User: Which surface of the target does this nanobody cover? The target is a cyclophilin TM1367-like domain-containing protein from Desulfarculaceae.

Target: MPTPVRLVIEGLELLGHLDESPAGRALAVRLPLAWSAQRWGREYYGPLDQPVGEPAGEGRQEMAVGELAYHPESGLLCLFFGPTPMSRGDEPRAAFPVLPVGKLEGDWEALAALGPQAEGRLEAR

Starting nanobody: DVQLQESGGGLVQAGGSLRLSCAASGSLSSFYVVGWWRQAPGKEREFVARITKDGDIKLADSVKGRFTISIDSAENTLALQMNRLKPEDTAVYYCFAFSYRQYWGQGTQVTVSS

Predicted complex (target, then binder):
């Protein structure tokens, strides 16, 4: 069963789910998680406040708008909401393969209006 | 701990050329992306050009056909060749590199007079 979640980031609320992948489940059992993110194009990425292990999975670089991903080697949670400096066109694209873990919906222009750094929290709902 | 240092900026007349260079204290080939961003007074920093680790090159639409980005692996330098410069190219140009962190140079001023 996918885990329903909310991401609260600088007063914005984005709703969605974590998927049933090993990485998605690894995040779900540790909720709530604090997240210190930096802006990189139309992506926020950064470390979680605690490790979630080294879950198995196949990473990819091309992502979808609203997609959450995790990079176990660096401990980074990534939220893609548009092109990044890595993009070849308009697609969200990670700098290196990341494990997809879920998807959020929300006001992407409001998210884009936030600053170069943002604090967030991922919670079960 | 990674240091990026730009050079080659200056004043040039419209239609002229400049070549920017960026020296890195670490190997440029170790980064997932290296490139150039610029910032005009009162504006947000904007993308100019980048090269990925696997060699993919992208330029902003506003500079396509005029700017060329390249890496000299032997000299460990990133270059931006800027031709047919326009007054709207006036900005501070920043060298950029990304691995798990963002690394920025201090910037070099490019001023294009009409």
């Amino acid at each position: 069963m996918p885990t329903p979640v909310r991401l609260v980031i600088e007063g914005l609320e984005l709703l969605g789910h974590l998927d049933e992948s090993p990485a998605g489940r690894a995040l779900a059992v540790r909720l709530p998680l604090a997240w210190s993110a930096q802006r990189w194009g139309r992506e926020y990425y950064g470390p979680l406040d605690q490790p979630v292990g080294e879950p198995a999975g196949e990473g990819r670089q091309e992502m979808a708008v609203g997609e959450l991903a995790y990079h176990p080697e660096s401990g980074l949670l990534c939220l893609f909401f548009g092109p990044t400096p890595m993009s070849r066109g308009d697609e969200p694209r990670a700098a290196f393969p990341v494990l997809p873990v879920g998807k959020l919906e929300g006001d992407w222009e409001a998210l884009a209006a936030l600053g170069p750094q943002a604090e967030g929290r991922l919670e079960a709902r | 701990d990674v240091q990026l240092q730009e050079s080659g900026g200056g004043l040039v007349q419209a239609g002229g050329s400049l070549r920017l260079s960026c020296a890195a204290s670490g190997s440029l080939s170790s980064f997932y992306v290296v490139g150039w961003w610029r910032q005009a007074p009162g504006k947000e920093r904007e993308f100019v050009a980048r090269i990925t680790k696997d060699g993919d090159i992208k330029l902003a639409d506003s500079v396509k056909g005029r700017f060329t980005i390249s890496i000299d692996s032997a000299e460990n330098t990133l270059a931006l060749q800027m031709n047919r410069l326009k007054p709207e190219d006036t900005a501070v140009y920043y060298c950029f590199a990304f691995s798990y962190r963002q690394y920025w140079g201090q910037g070099t001023q490019v001023t294009v007079s009409s």

Advisor: It covers target strand residues Trp40, Tyr45 and His71, the loop from Pro85 to Arg88, and nearby Ala95 and Phe96. Numbering runs sequentially along each chain, without an antibody scheme. Every structure and binding effect here is computed, so treat each as a plausible estimate rather than a measurement.

User: What happens with D56Y and S99G? Binder Asp56 forms a salt bridge with target Arg88, while Ser99 grazes target Phe96.

Advisor: This mutant is predicted to impair binding, and it has no reliable pose. Tyrosine cannot keep the charge pairing, and glycine may loosen CDR3; either could be responsible.

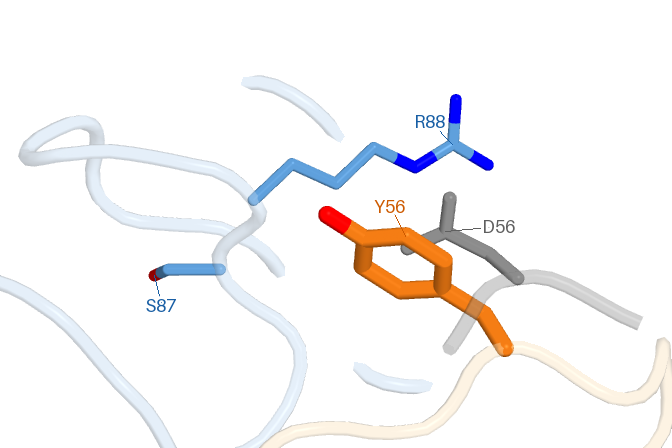
D56Y beside target Ser87 and Arg88, with the old side chain gray, the new one orange and target residues blue. These views use one predicted model apiece and draw its polar contacts as dashes; the text counts only contacts that most of the models share.

User: And F98K? In CDR3, Phe98 rests against target Trp40, Tyr45 and Ala95.

Advisor: The change is predicted to boost binding greatly, giving the best design so far. Lys98 keeps all three contacts. Binder Phe96 shifts from target Trp40 to Pro85, and binder Gln102 gains target Gln38. A flexible chain with a positive tip may suit these aromatic neighbors better than another rigid ring.

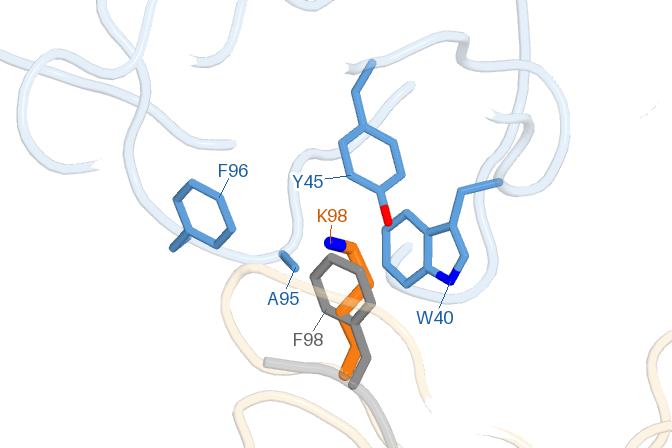
F98K among target Trp40, Tyr45, Ala95 and Phe96.

User: Building on that, what about R50K with Y100R? Arg50 in CDR2 hydrogen-bonds to the target backbone at Pro85, Met86 and Ser87; Tyr100 lies against target His71, Ser74 and Phe96.

Advisor: Together they are predicted to diminish binding sharply, so both are dropped. No dependable pose emerges. Lysine may not reproduce arginine's spread of hydrogen bonds, and Arg100 lacks an aromatic ring, but the effects cannot be separated.

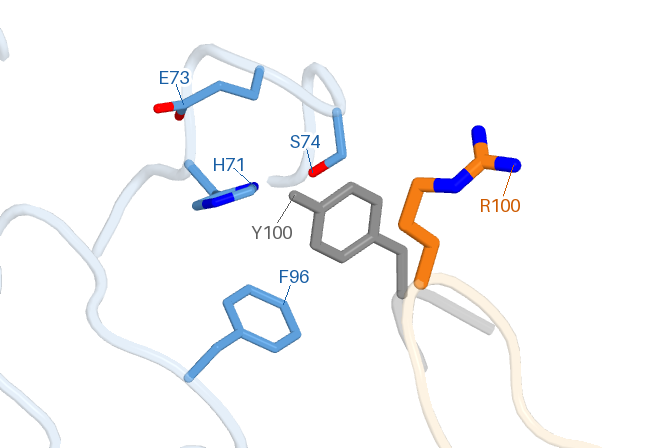
Y100R laid onto the earlier pose, near target His71, Ser74 and Phe96.

User: How about Y32L and D54P? Tyr32 in CDR1 contacts target Ala95 and Phe96, and Asp54 pairs with target Arg88.

Advisor: The pair is predicted to impair binding severely, leaving the pose uncertain. Proline removes a charge and could distort CDR2, though leucine's part is unknown.

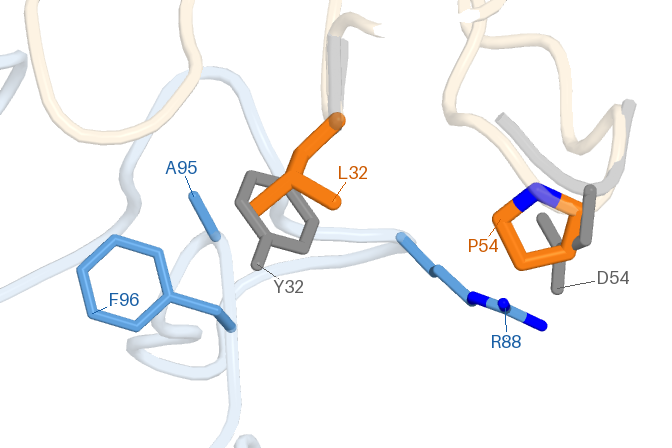
Y32L and D54P laid onto the earlier pose, near target Arg88, Ala95 and Phe96.

User: What does F96I do, given that binder Phe96 now leans on target Pro85?

Advisor: It is predicted to diminish binding, so it is set aside. Ile96 meets target Trp40 instead, and Lys98 trades packing on target Tyr45 for a hydrogen bond. Binder Lys58 loses a backbone bond to target Gly89, and Gln102 leaves target Gln38. These shifts don't clearly explain the result.

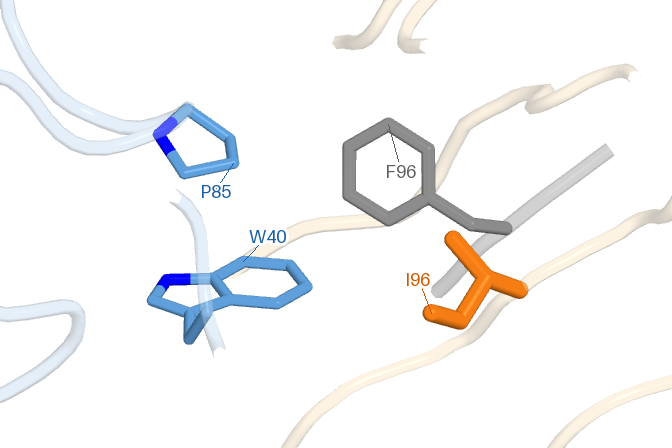
F96I with target Trp40 and Pro85.

User: What about T52D with Y100L? Thr52 sits against target Met86, and Tyr100 against target His71, Ser74 and Phe96.

Advisor: This combination is predicted to impair binding. Asp52 keeps Met86 and gains a salt bridge to target Arg88, but binder Asp54 loses its own. Leu100 no longer reaches His71, and the contacts of Lys58 with target Gly89 and binder Phe96 with target Pro85 disappear. The new bridge seems merely to replace another while packing shrinks.

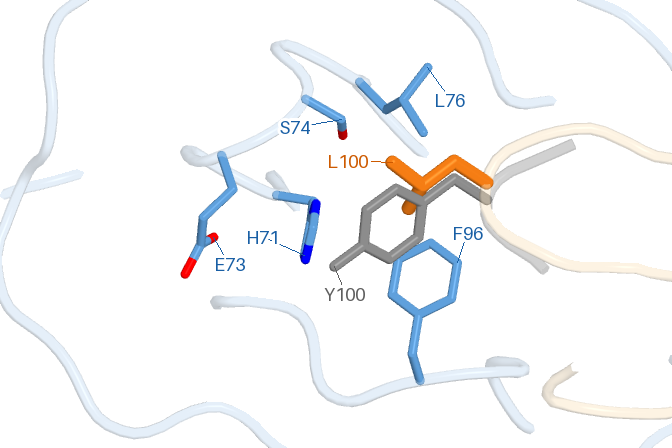
Y100L near target His71, Ser74, Leu76 and Phe96.

User: And R50T with D54R? Arg50 holds the target's loop backbone, and Asp54 pairs with target Arg88.

Advisor: With these changes, the mutant is predicted to diminish binding drastically. It cannot be placed with confidence. Threonine is probably too short to reach that backbone, and Arg54 could repel Arg88.

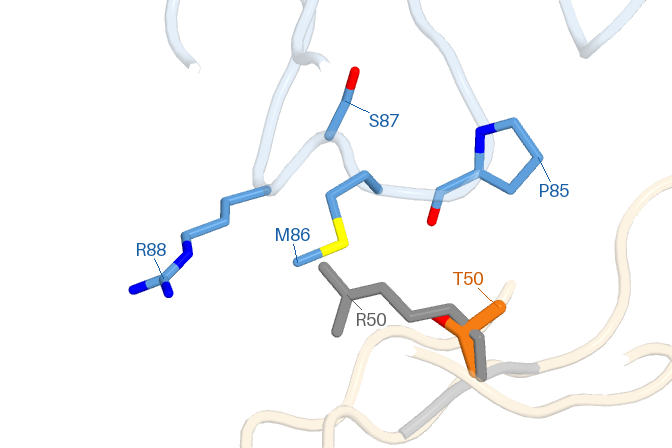
R50T laid onto the earlier pose, beside target Pro85 through Arg88.

User: Suppose we combine Y32W and Y100R, whose tyrosines both touch target Phe96?

Advisor: That is predicted to impair binding heavily, with no trustworthy pose. Both mutants carrying Arg100 fare this way, which casts suspicion on it, although tryptophan's bulk could also matter.

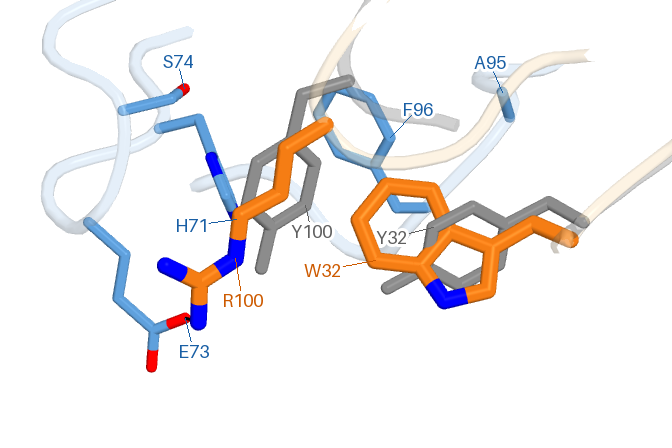
Y100R and Y32W near target His71, Ser74, Ala95 and Phe96.

User: What if Y32W accompanies R50Q? Tyr32 touches target Ala95 and Phe96, and Arg50 bonds to the target's loop backbone.

Advisor: This too is predicted to diminish binding greatly, and the pose is unresolved. Glutamine is shorter than arginine and uncharged, so it may miss those bonds, but Trp32 could share the blame.

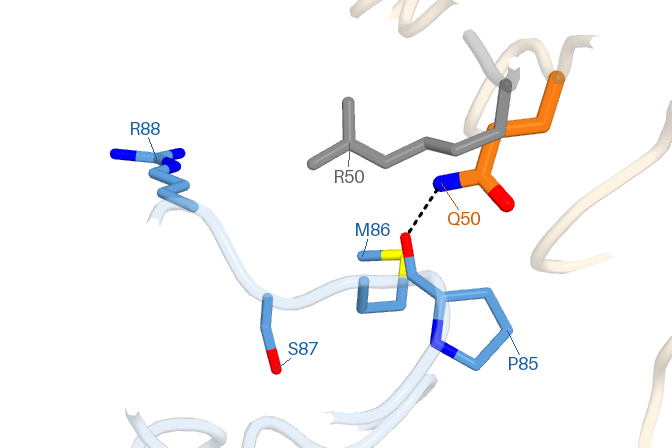
R50Q beside target Pro85 through Arg88.

User: And T52I alone, where threonine contacts target Met86?

Advisor: This one change is predicted to impair binding severely. No convincing pose remains. Since the mutant with Asp52 keeps its pose, this spot may accommodate a small polar side chain more easily than a larger, greasy one.

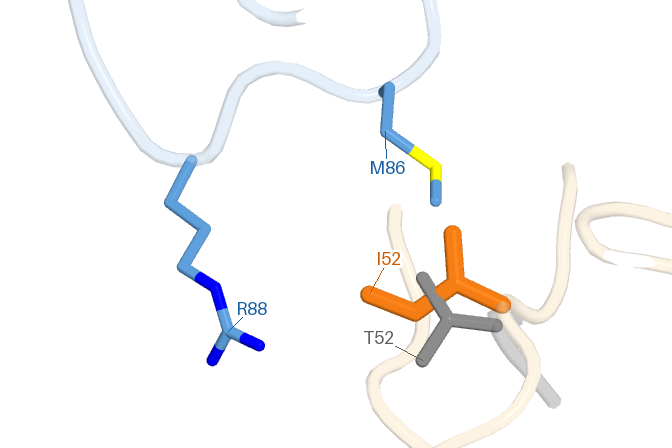
T52I near target Met86 and Arg88.

User: How do F96M and R101I fare? Binder Phe96 contacts target Pro85, while Arg101 only brushes target Tyr45.

Advisor: They are predicted to improve binding, and this becomes the best design so far. Ile101 packs against Tyr45, Met96 and framework Trp37 meet target Trp40, and Lys98 hydrogen-bonds to Tyr45 instead of packing on it. The target Gly89 and Gln38 contacts go. F96I causes many of the same shifts, so the advantage may come from Ile101's hydrophobic contact or methionine's flexibility.

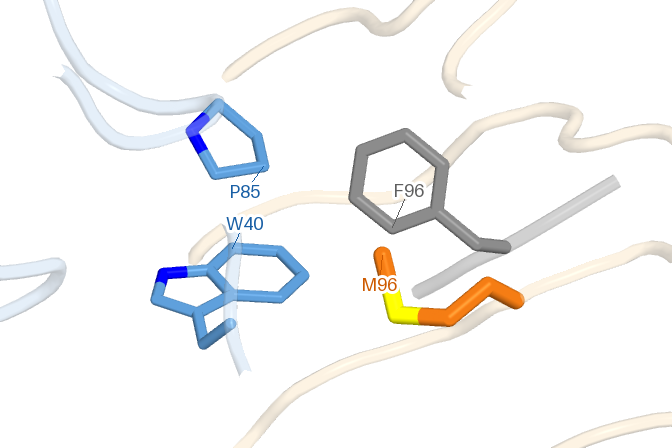
F96M with target Trp40 and Pro85.

User: From there, what about I101G and Q102I? Ile101 lies on target Tyr45; Gln102 touches target Trp40 and Tyr45 and makes a backbone hydrogen bond with the latter.

Advisor: The mutant is predicted to diminish binding markedly and is discarded. Gly101 scarcely reaches Tyr45, while Ile102 keeps the packing but loses the hydrogen bond. Both losses plausibly weaken the hold on Tyr45.

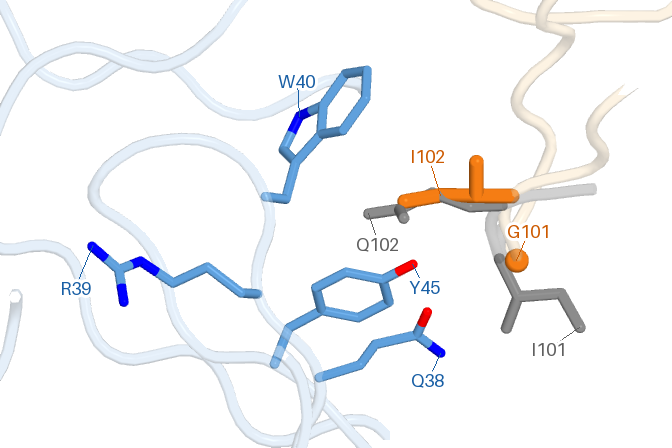
Q102I and I101G near target Gln38, Arg39, Trp40 and Tyr45.

User: And Y32N with R50P? Tyr32 still contacts target Ala95 and Phe96; Arg50 bonds to the target backbone at Pro85 and Met86.

Advisor: These are predicted to impair binding greatly, and no firm pose results. Proline cannot donate those hydrogen bonds and may disturb the binder's fold, making it the likelier cause.

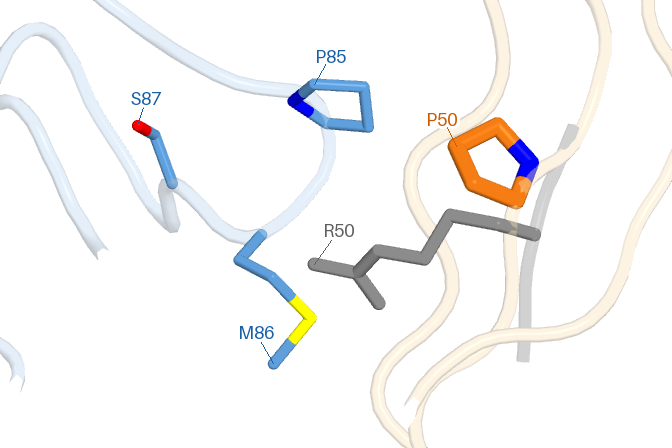
R50P laid onto the earlier pose, beside target Pro85, Met86 and Ser87.

User: What about T52D with K98F? Thr52 touches target Met86; Lys98 contacts target Trp40 and Ala95 and hydrogen-bonds to Tyr45.

Advisor: This pairing is predicted to diminish binding steeply. Asp52 again bridges to target Arg88, and Phe98 packs against target Trp40, Tyr45, Ala95 and Phe96. However, lysine's hydrogen bond is gone, and Gln102 loses its packing and backbone bond with Tyr45. Given the result of F98K alone, restoring phenylalanine probably explains much of the drop.

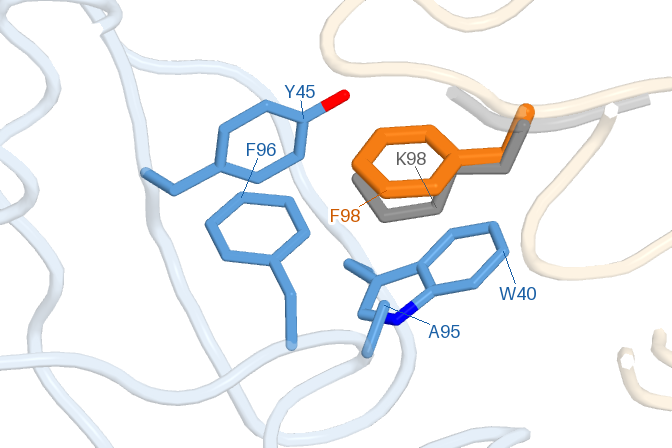
K98F among target Trp40, Tyr45, Ala95 and Phe96.

User: What happens with Y32N and S99R? Tyr32 rests on target Ala95 and Phe96, and Ser99 skims that same phenylalanine.

Advisor: The two are predicted to boost binding, making this the best design so far. Asn32 and Arg99 only graze the target, so contacts don't explain the gain, and neither earns the credit alone. Tyr32's ring appears dispensable here, which points further toward proline as the problem when Y32N accompanies R50P.

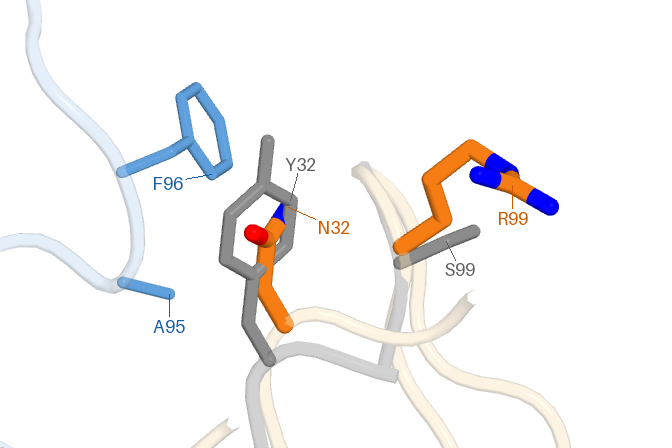
Y32N and S99R near target Ala95 and Phe96.

User: On that design, what about D54N and D56G? Asp54 now hardly touches target Arg88, while Asp56 forms a salt bridge with it.

Advisor: Removing both charges is predicted to impair binding, so the aspartates stay. Neither replacement keeps a steady target contact, probably leaving Arg88 without an acidic partner.

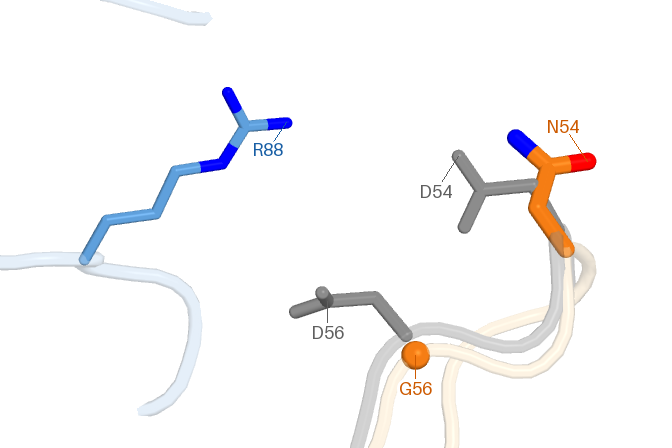
D56G and D54N near target Arg88.

User: And D56Q with K58Y? Asp56 pairs with target Arg88, and Lys58 hydrogen-bonds to the backbone of target Ser87.

Advisor: This mutant is predicted to diminish binding. Gln56 hydrogen-bonds to Arg88, Tyr58 just brushes Ser87 and Arg88, and binder Gln102 trades packing on target Trp40 for Gln38. A neutral bond may be a poor substitute for the salt bridge, and Lys58's bond is lost too.

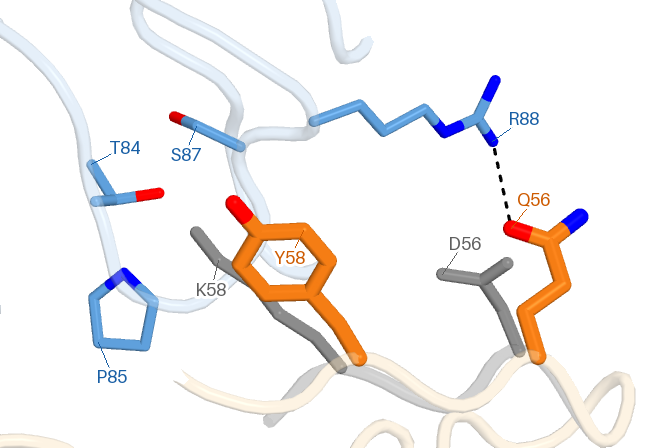
K58Y and D56Q beside target Thr84, Pro85, Ser87 and Arg88.

User: Which design comes out best overall?

Advisor: The one carrying Y32N, F96M, F98K, S99R and R101I. It has a confidently modelled interface and is predicted to improve binding greatly over the start.

Final nanobody: DVQLQESGGGLVQAGGSLRLSCAASGSLSSFNVVGWWRQAPGKEREFVARITKDGDIKLADSVKGRFTISIDSAENTLALQMNRLKPEDTAVYYCMAKRYIQYWGQGTQVTVSS

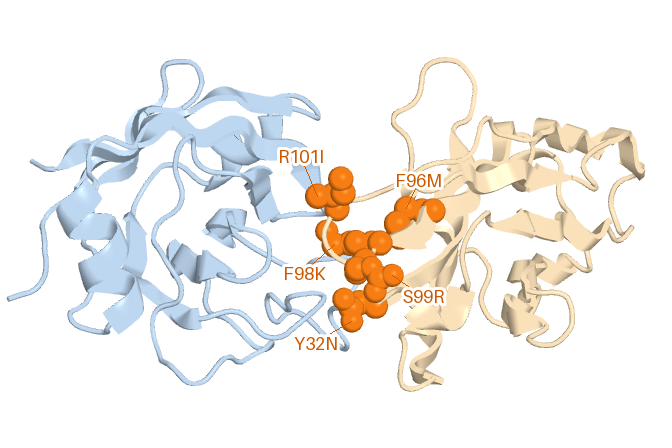
The final complex, with the target pale blue, the binder pale orange and the changed side chains as orange spheres.

User: So what does this target want from a binder?

Advisor: Around target Trp40 and Tyr45, the predictions favor a mix of packing and hydrogen bonds. Binder Lys98 provides both and has the clearest support from a single change. Hydrophobic Met96 and Ile101, favored as a pair, cover Trp40 and Tyr45 respectively, with Ile101 also reaching target Leu76. Polar Gln102 bonds to Tyr45 and the target's Arg39 backbone. Nearby, aromatic Tyr100 spans target His71, Ser74 and Phe96.

Along the target loop from Pro85 to Arg88, they favor binder Arg50 and Lys58 as donors to the backbone, small Thr52 against Met86, and acidic Asp56 opposite Arg88. Binder Val33 and Trp37 add packing but are untested.

The predictions argue against phenylalanine at binder position 98 and isoleucine at 52 or 96. Replacing Arg50, Asp56 or Tyr100 also looks best avoided, although each is only ever changed alongside another residue.